# Interface edits in a nanobody designed against a putative dinucleotide-binding enzyme

The target was a putative dinucleotide-binding enzyme, or possibly one domain of it. The modelled site spanned helices, strands and loops, and mixed hydrophobic with charged residues.

Target sequence: MKVGIIGGTGGMGKGFALRWSQNHDVIIGSRDAIRASESATEYTNLAKEAFGEIKGSISGKDNVSVAKESDVLILSIPYENIDSVCSGILPEVSDNCIVVSPIVPMTKTDVGFECVSIKDNKPFSYKLVSNHMKDKSKLVSAFHVISEKKLVNPTLELDYDIFVCGDDKEAVGVVNTLIDEIKGLRSIYLGPIELSYLAEMSTPLLLNAMIQNKIKNPGIKII

Starting nanobody sequence: QVKLEESGGGSVQAGGSLRLSCAASGHLFWLYIMGWFRQVPGKEREGVARIETDDGSTWYADSVRDRFTISQDNAKNTVYLQMNSLKLEDTAIYYCTLDYGLGLAPVSGFRVWGQGTQVTVSS

Predicted starting complex, target first:
């Protein structure tokens, strides 16, 4: 598959690229195509160092080109940028492109991390993303909690669950495969896309537990 | 909310040294990341160095590795950037930053920026 990562020069994009390049063609997106290409070269070298030969590839392009070419598109962008970024790229995706949203409507206050959708009566991220999609049934919510620090070490196992929401069974199945290819992760289906607000709220829940109890590198497991 | 106070910029001849300081104040959690970015006019800001406050883990851009050292005084919520063997290409505005990266993604938009301090290296 061609797996595109919008905003892919950050740590999340690096971690996904290093791991998924073993079996997929990963396309790193940036507003700066030269920076994306340089990052892709660096990530290719790191992936080969970690795994030897890789069956896939890592390339870097501008975000619009990534959207046009991807079979699965990961939106590694902040909540505040959904409308500006998605309006430019989501009209350009192919008809069968799966769009994955890890985006969390969160802010930091003096009391902790708060969900802006509850605090300020703003939409949850899945709603904002879906407003820009040609086929809303291709939206999948996943990866709202993942350790970027562990993810960027491509041989390290992660040991927690990834909540997944989506309406299209085939799209969910593709995302589950991507999750299973990351050592130690397990996909946990929560239901249709409108339940995504539960997955989006798990991030501030976990961060507040981390801060209040001095827990490093927390995760969620269903037991 | 959180404020950053920078100091220590200035002019120096190539091969010289400068030390930048940045003090954080306001409501701070026990874990945060402090560091510096720099910007040459007309170019994008680039990361220079950062330090995690809990265990002192550091990162350096390749262009400054072995010449710059970031360190912390946790009692004062202050970080220092010791810049040695300065080169002409180190001339830039240096911005102190504070992040709540916390090791989890996606953690959006919690970076605080200082006002910037000019560093000028002359031949």

All structures and outcomes were computed, not measured, with each mutant judged from its predicted interface. Each was built on and compared with the best design so far, called the template. Numbering is sequential along each chain and follows no antibody scheme.

## 1. L31W and F110D

L31W with F110D left computed binding essentially unchanged, and neither was kept. CDR3's F110 had rested against target M106, T107, K108 and F113, whereas aspartate found no stable partner. In CDR1, tryptophan made fuller contact with target M210 than leucine had, so loss and gain may have cancelled.

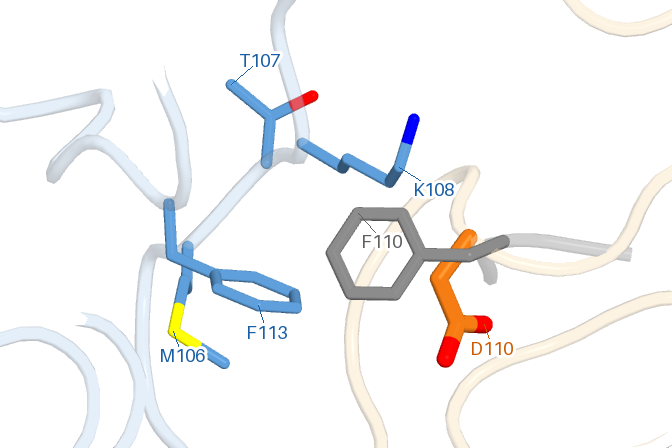
F110D beside target M106, T107, K108 and F113, with the old side chain gray, the new one orange and target residues blue. Each close-up shows one of several predicted models, with close polar atoms joined by dashes; a bond that most other predictions lack is treated as absent in the text.

## 2. F29D, S57Y and L104Y

The F29D, S57Y and L104Y mutant came out ahead in the prediction and became the template. In CDR3, tyrosine kept leucine's contacts with target S147 and L207, added V145, I146 and L206, and hydrogen-bonded to the P218 backbone. CDR1's D29 traded aromatic packing for a salt bridge to target K108, while CDR2's Y57 reached target K149. Any of the three could have contributed.

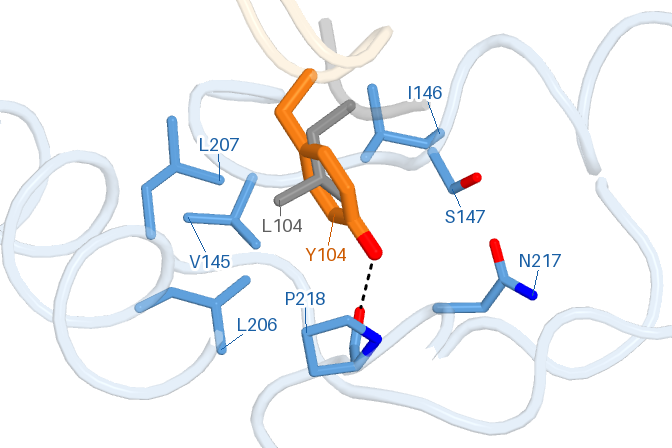
L104Y among target V145, I146, L206, L207 and P218.

## 3. D55Y and Y104W

Computed binding went down with D55Y and Y104W, so the template stood. CDR2's residue 55 gave up its salt bridge to target K149 and lay against K216 instead. Tryptophan covered much the same surface as Y104 but, lacking the hydroxyl, made no hydrogen bond to target P218.

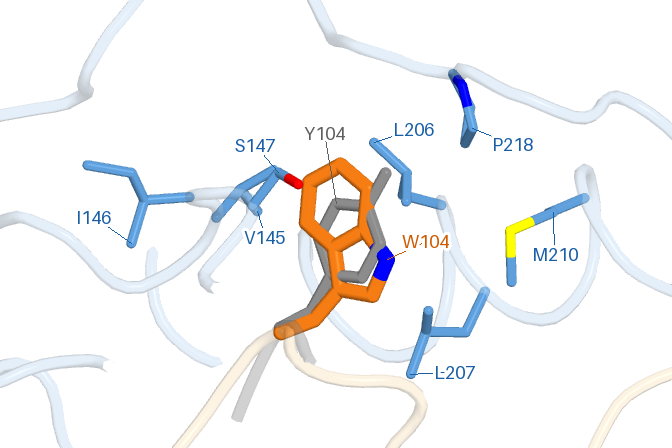
Y104W near target V145, L206, L207 and P218.

## 4. W59F and P106V

W59F and P106V were predicted to stabilize the complex, and both were carried forward. In CDR2, tryptophan had made no lasting contact, while the smaller phenylalanine settled against target G11 and K14. In CDR3, valine kept proline's contact with target I77 and added M12 and S76. Both side chains may simply have fitted better.

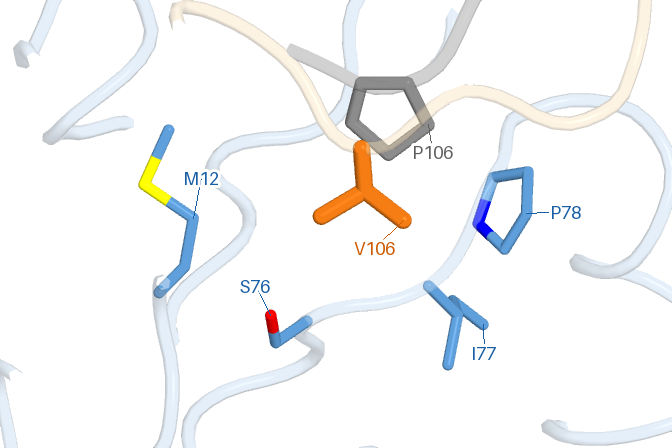
P106V beside target M12, S76, I77 and P78.

## 5. R50I, Y57R and S108R

The mutant carrying R50I, Y57R and S108R came out far behind in the prediction and was dropped. CDR2 lost the salt bridge from R50 to target E148, and R57 put a positive charge beside target K149. In CDR3, arginine lost serine's contact with target P78 and hydrogen bond to E80. The nanobody also shifted on the target.

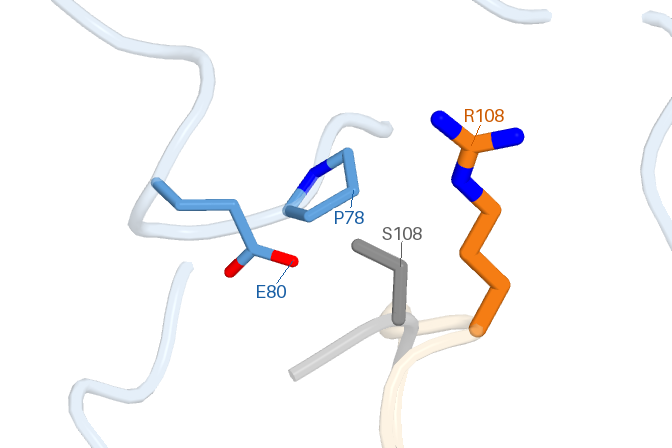
S108R with target P78 and E80.

## 6. D55R, F59M and Y104W

With D55R, F59M and Y104W, computed binding fell sharply, and none was retained. The charge reversal at binder position 55 turned a salt bridge with target K149 into a likely repulsion, despite new contacts with K216. Methionine lost phenylalanine's hold on target G11 and K14, and tryptophan again lacked the hydrogen bond to target P218.

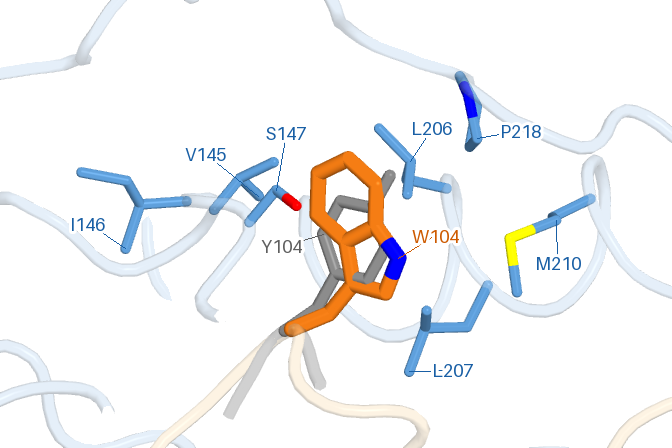
Y104W among target I146, S147, L207 and P218.

## 7. Y57P and G103K

Y57P and G103K were predicted to destabilize the complex and were discarded. Proline only grazed target K149, where tyrosine had packed. CDR3's K103 preserved glycine's backbone hydrogen bond with target E148 but brought a positive charge near K149, probably an unfavorable pairing.

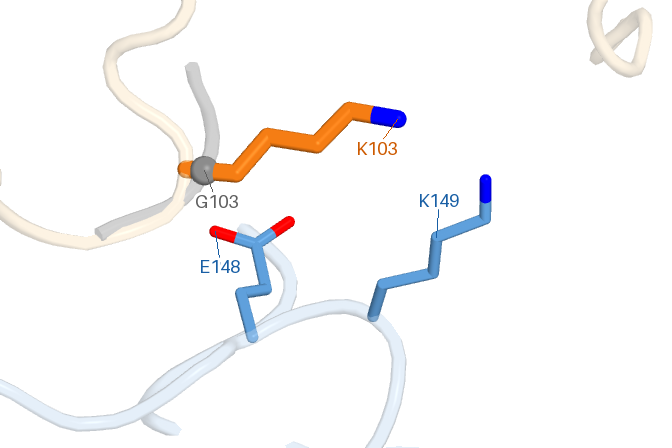
G103K beside target E148 and K149.

## 8. R50I and S108G

R50I with S108G lowered computed binding, leaving the template in place. Isoleucine could not replace arginine's salt bridge to target E148, and glycine, without serine's hydroxyl, only brushed target P78 and E80. Either polar loss could explain the decline.

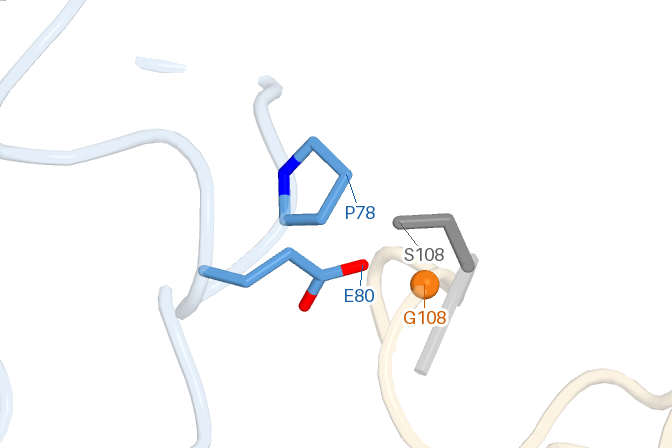
S108G near target P78 and E80.

## 9. I33T and D54G

Computed binding went up with I33T and D54G, and this mutant became the template. CDR1's residue 33 had no persistent target contact before or after, and glycine removed a CDR2 salt bridge to target K216, so the direct contacts did not explain the gain. The loops may have resettled: binder L31 and Y57 gained contacts with target I211 and E148, respectively, although CDR3 lost some packing.

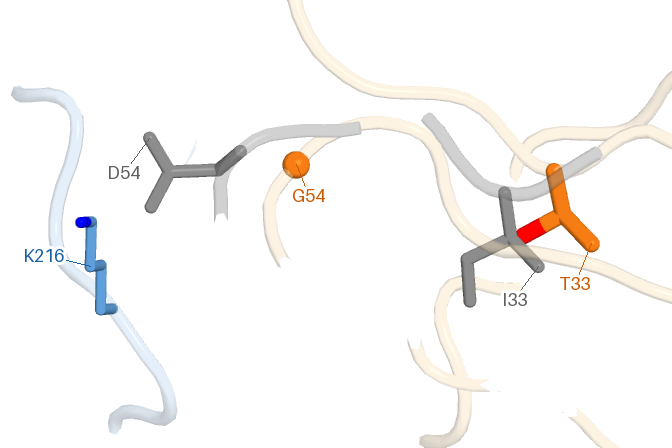
D54G and I33T, shown with target K216.

## 10. D55L and L102I

The D55L and L102I mutant fell behind in the prediction and was not kept. L55 lay against target K216, and the salt bridges from binder D55 and E52 to target K149 both disappeared. In CDR3, isoleucine still met target M210 but exchanged I211 for F113.

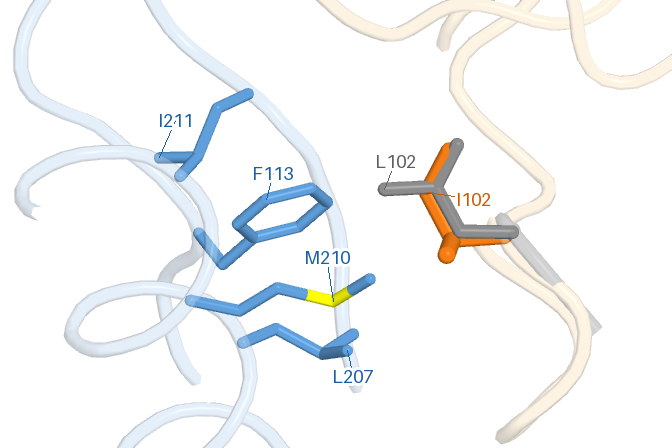
L102I among target F113, L207, M210 and I211.

## 11. W30Q, E52Y and Y104D

Together, W30Q, E52Y and Y104D were predicted to destabilize the complex severely, and the template stayed. The mutant could not be placed reliably, so its contacts were unknown. The edits removed the side chains that had engaged target I211 and K214 (W30), K149 (E52) and the largely hydrophobic patch around L206 (Y104).

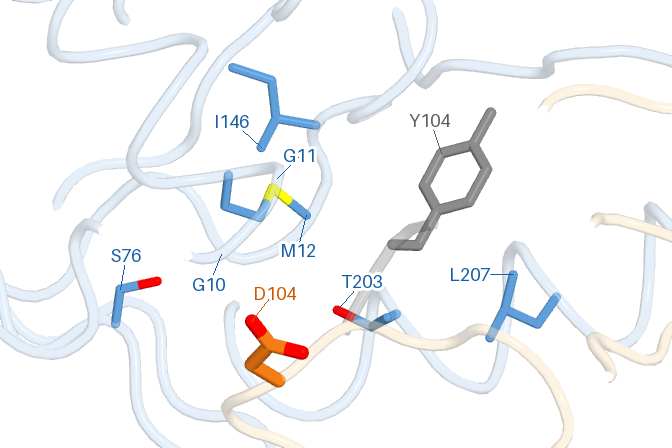
Y104D overlaid on the template's pose, with target M12, I146, T203 and L207.

## 12. E52Q and F59S

E52Q and F59S reduced computed binding and were set aside. Neutral glutamine lost the salt bridge to target K149. Serine left target G10 and G11, where the template's phenylalanine lay, and made only a glancing contact with E148. Glycines leave backbone exposed, which may suit a flat ring.

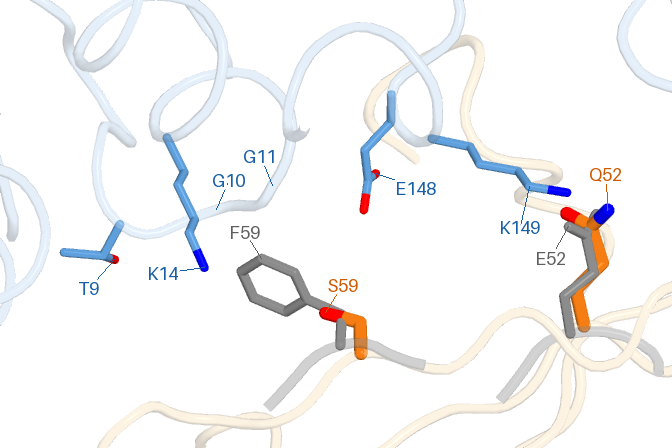
F59S and E52Q with target G10, G11, E148 and K149.

## 13. W30S, F59I and V106R

The prediction put the W30S, F59I and V106R mutant far behind the template, which was retained. Serine scarcely reached target I211 and K214 and lost tryptophan's hydrogen bond to the I211 backbone. Isoleucine lost contact with the target's glycine pair, and R106 kept target P78 but not I77.

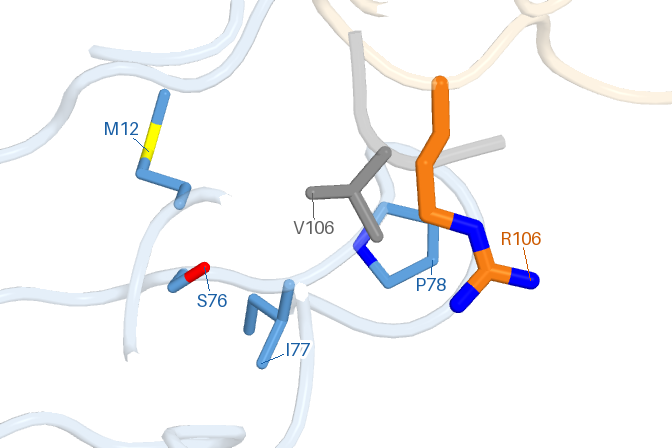
V106R near target S76, I77 and P78.

## 14. D29G, Y104N and S108L

D29G, Y104N and S108L sent computed binding steeply down, and none was adopted. Glycine removed the salt bridge to target K108, and the short, polar asparagine only skimmed the patch that tyrosine had covered. L108 found new contacts with target Y79 and M106 but lost serine's hydrogen bond to E80.

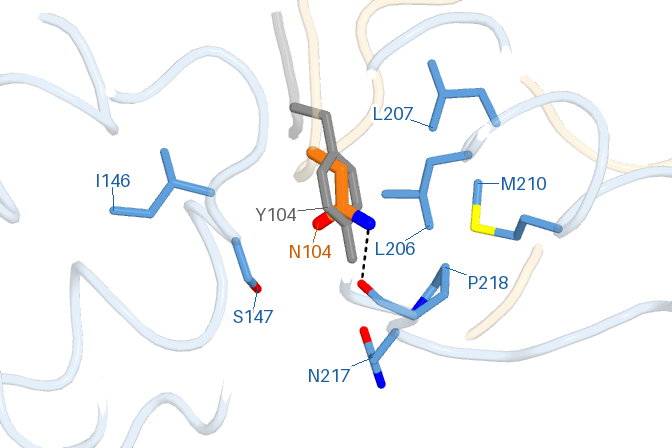
Y104N among target I146, L206, L207 and P218.

## 15. F59W and Y104L

F59W and Y104L, both returns to starting residues, were predicted to destabilize the complex greatly and were dropped. Tryptophan did not hold phenylalanine's place on target G10 and G11, and of tyrosine's partners leucine kept only target L207. At least one of the two earlier edits therefore appeared important.

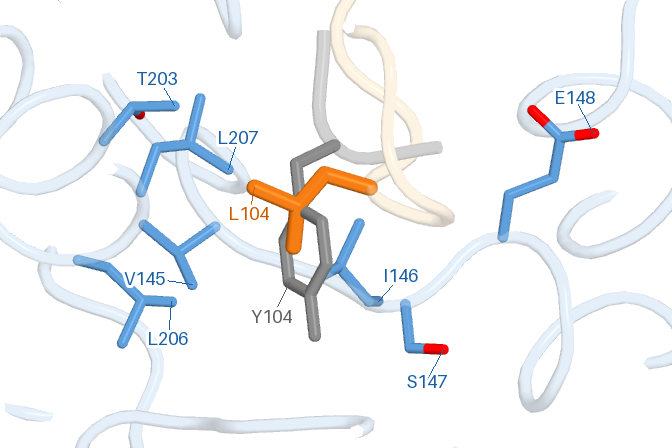
Y104L beside target V145, I146, L206 and L207.

## 16. F59I and S108D

The F59I and S108D mutant came out behind in the prediction, so the template was unchanged. Isoleucine again missed target G10 and G11. Aspartate stayed against target P78 but lost serine's hydrogen bond to E80, presumably because two carboxylates pair poorly.

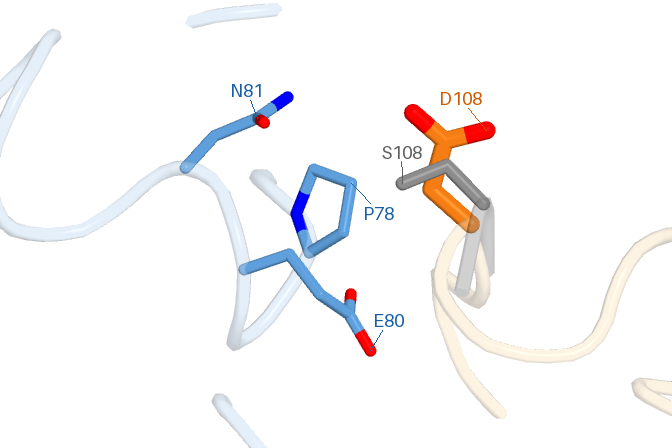
S108D with target P78, E80 and N81.

## 17. L31Y, Y57E and V106L

Computed binding dropped far with L31Y, Y57E and V106L, and they were not kept. Binder residue 31 exchanged packing against target M210 and I211 for a hydrogen bond to K149. E57 formed a salt bridge with target K149 but gave up tyrosine's contacts with E148 and V152, while L106 kept target I77 and lost P78. The new polar bonds apparently did not offset the losses.

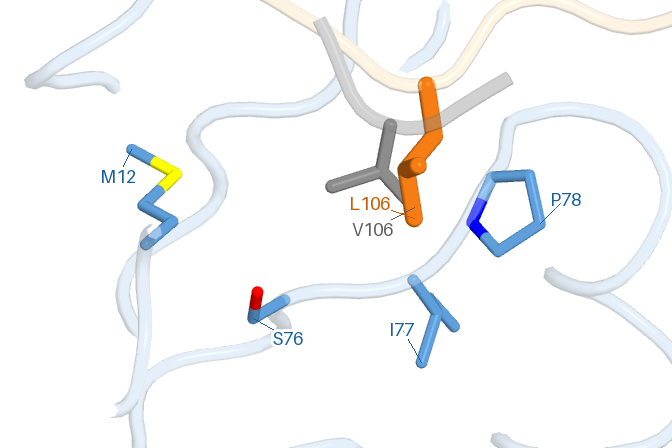
V106L near target M12, I77 and P78.

## The resulting design

Mutant 9 was the best overall, far ahead of the start in the prediction, with a modelled interface of moderate confidence. It carried F29D, I33T, D54G, S57Y, W59F, L104Y and P106V.

Final sequence: QVKLEESGGGSVQAGGSLRLSCAASGHLDWLYTMGWFRQVPGKEREGVARIETGDGYTFYADSVRDRFTISQDNAKNTVYLQMNSLKLEDTAIYYCTLDYGLGYAVVSGFRVWGQGTQVTVSS

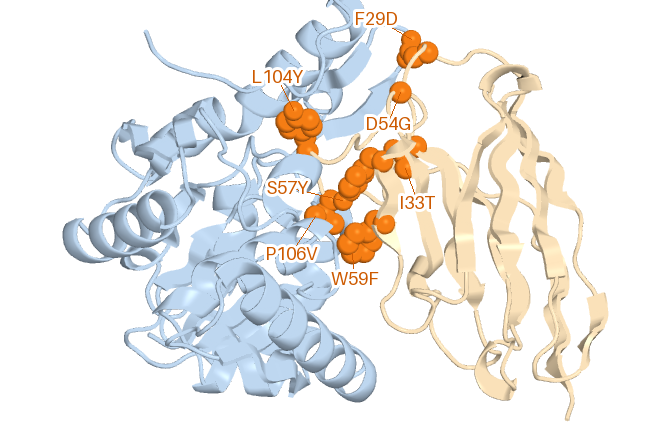
The final complex, with the target pale blue, the binder pale orange and side chains that differ from the start as orange spheres.

## What the predictions favored

Edits were always tested in groups, so preferences at single positions are inferences.

The predictions favored particular aromatic side chains on the binder. Tyrosine at 104 both covered target V145, I146, L206 and L207 and hydrogen-bonded to the P218 backbone. Phenylalanine at 59 lay over target G10 and G11, and tyrosine at 57 met target E148, K149 and V152. Further packing came from binder W30, L31 and L102 around target I211, V106 against target I77 and P78, and Y100 and F110 near target K108, although F110 seemed replaceable alongside L31W.

They also favored complementary polar groups: acids at binder 52 and 55 for target K149, arginine at 50 for target E148, aspartate at 29 for target K108, and a small hydrogen-bond donor, serine, at 108 for target E80.

The predictions argued against positive charge near target K149, removing the salt bridges to target E148 and K149, and replacing binder W30, Y57, F59, Y104 or S108. Not every salt bridge was needed, since the best design had given up the one from binder D54 to target K216.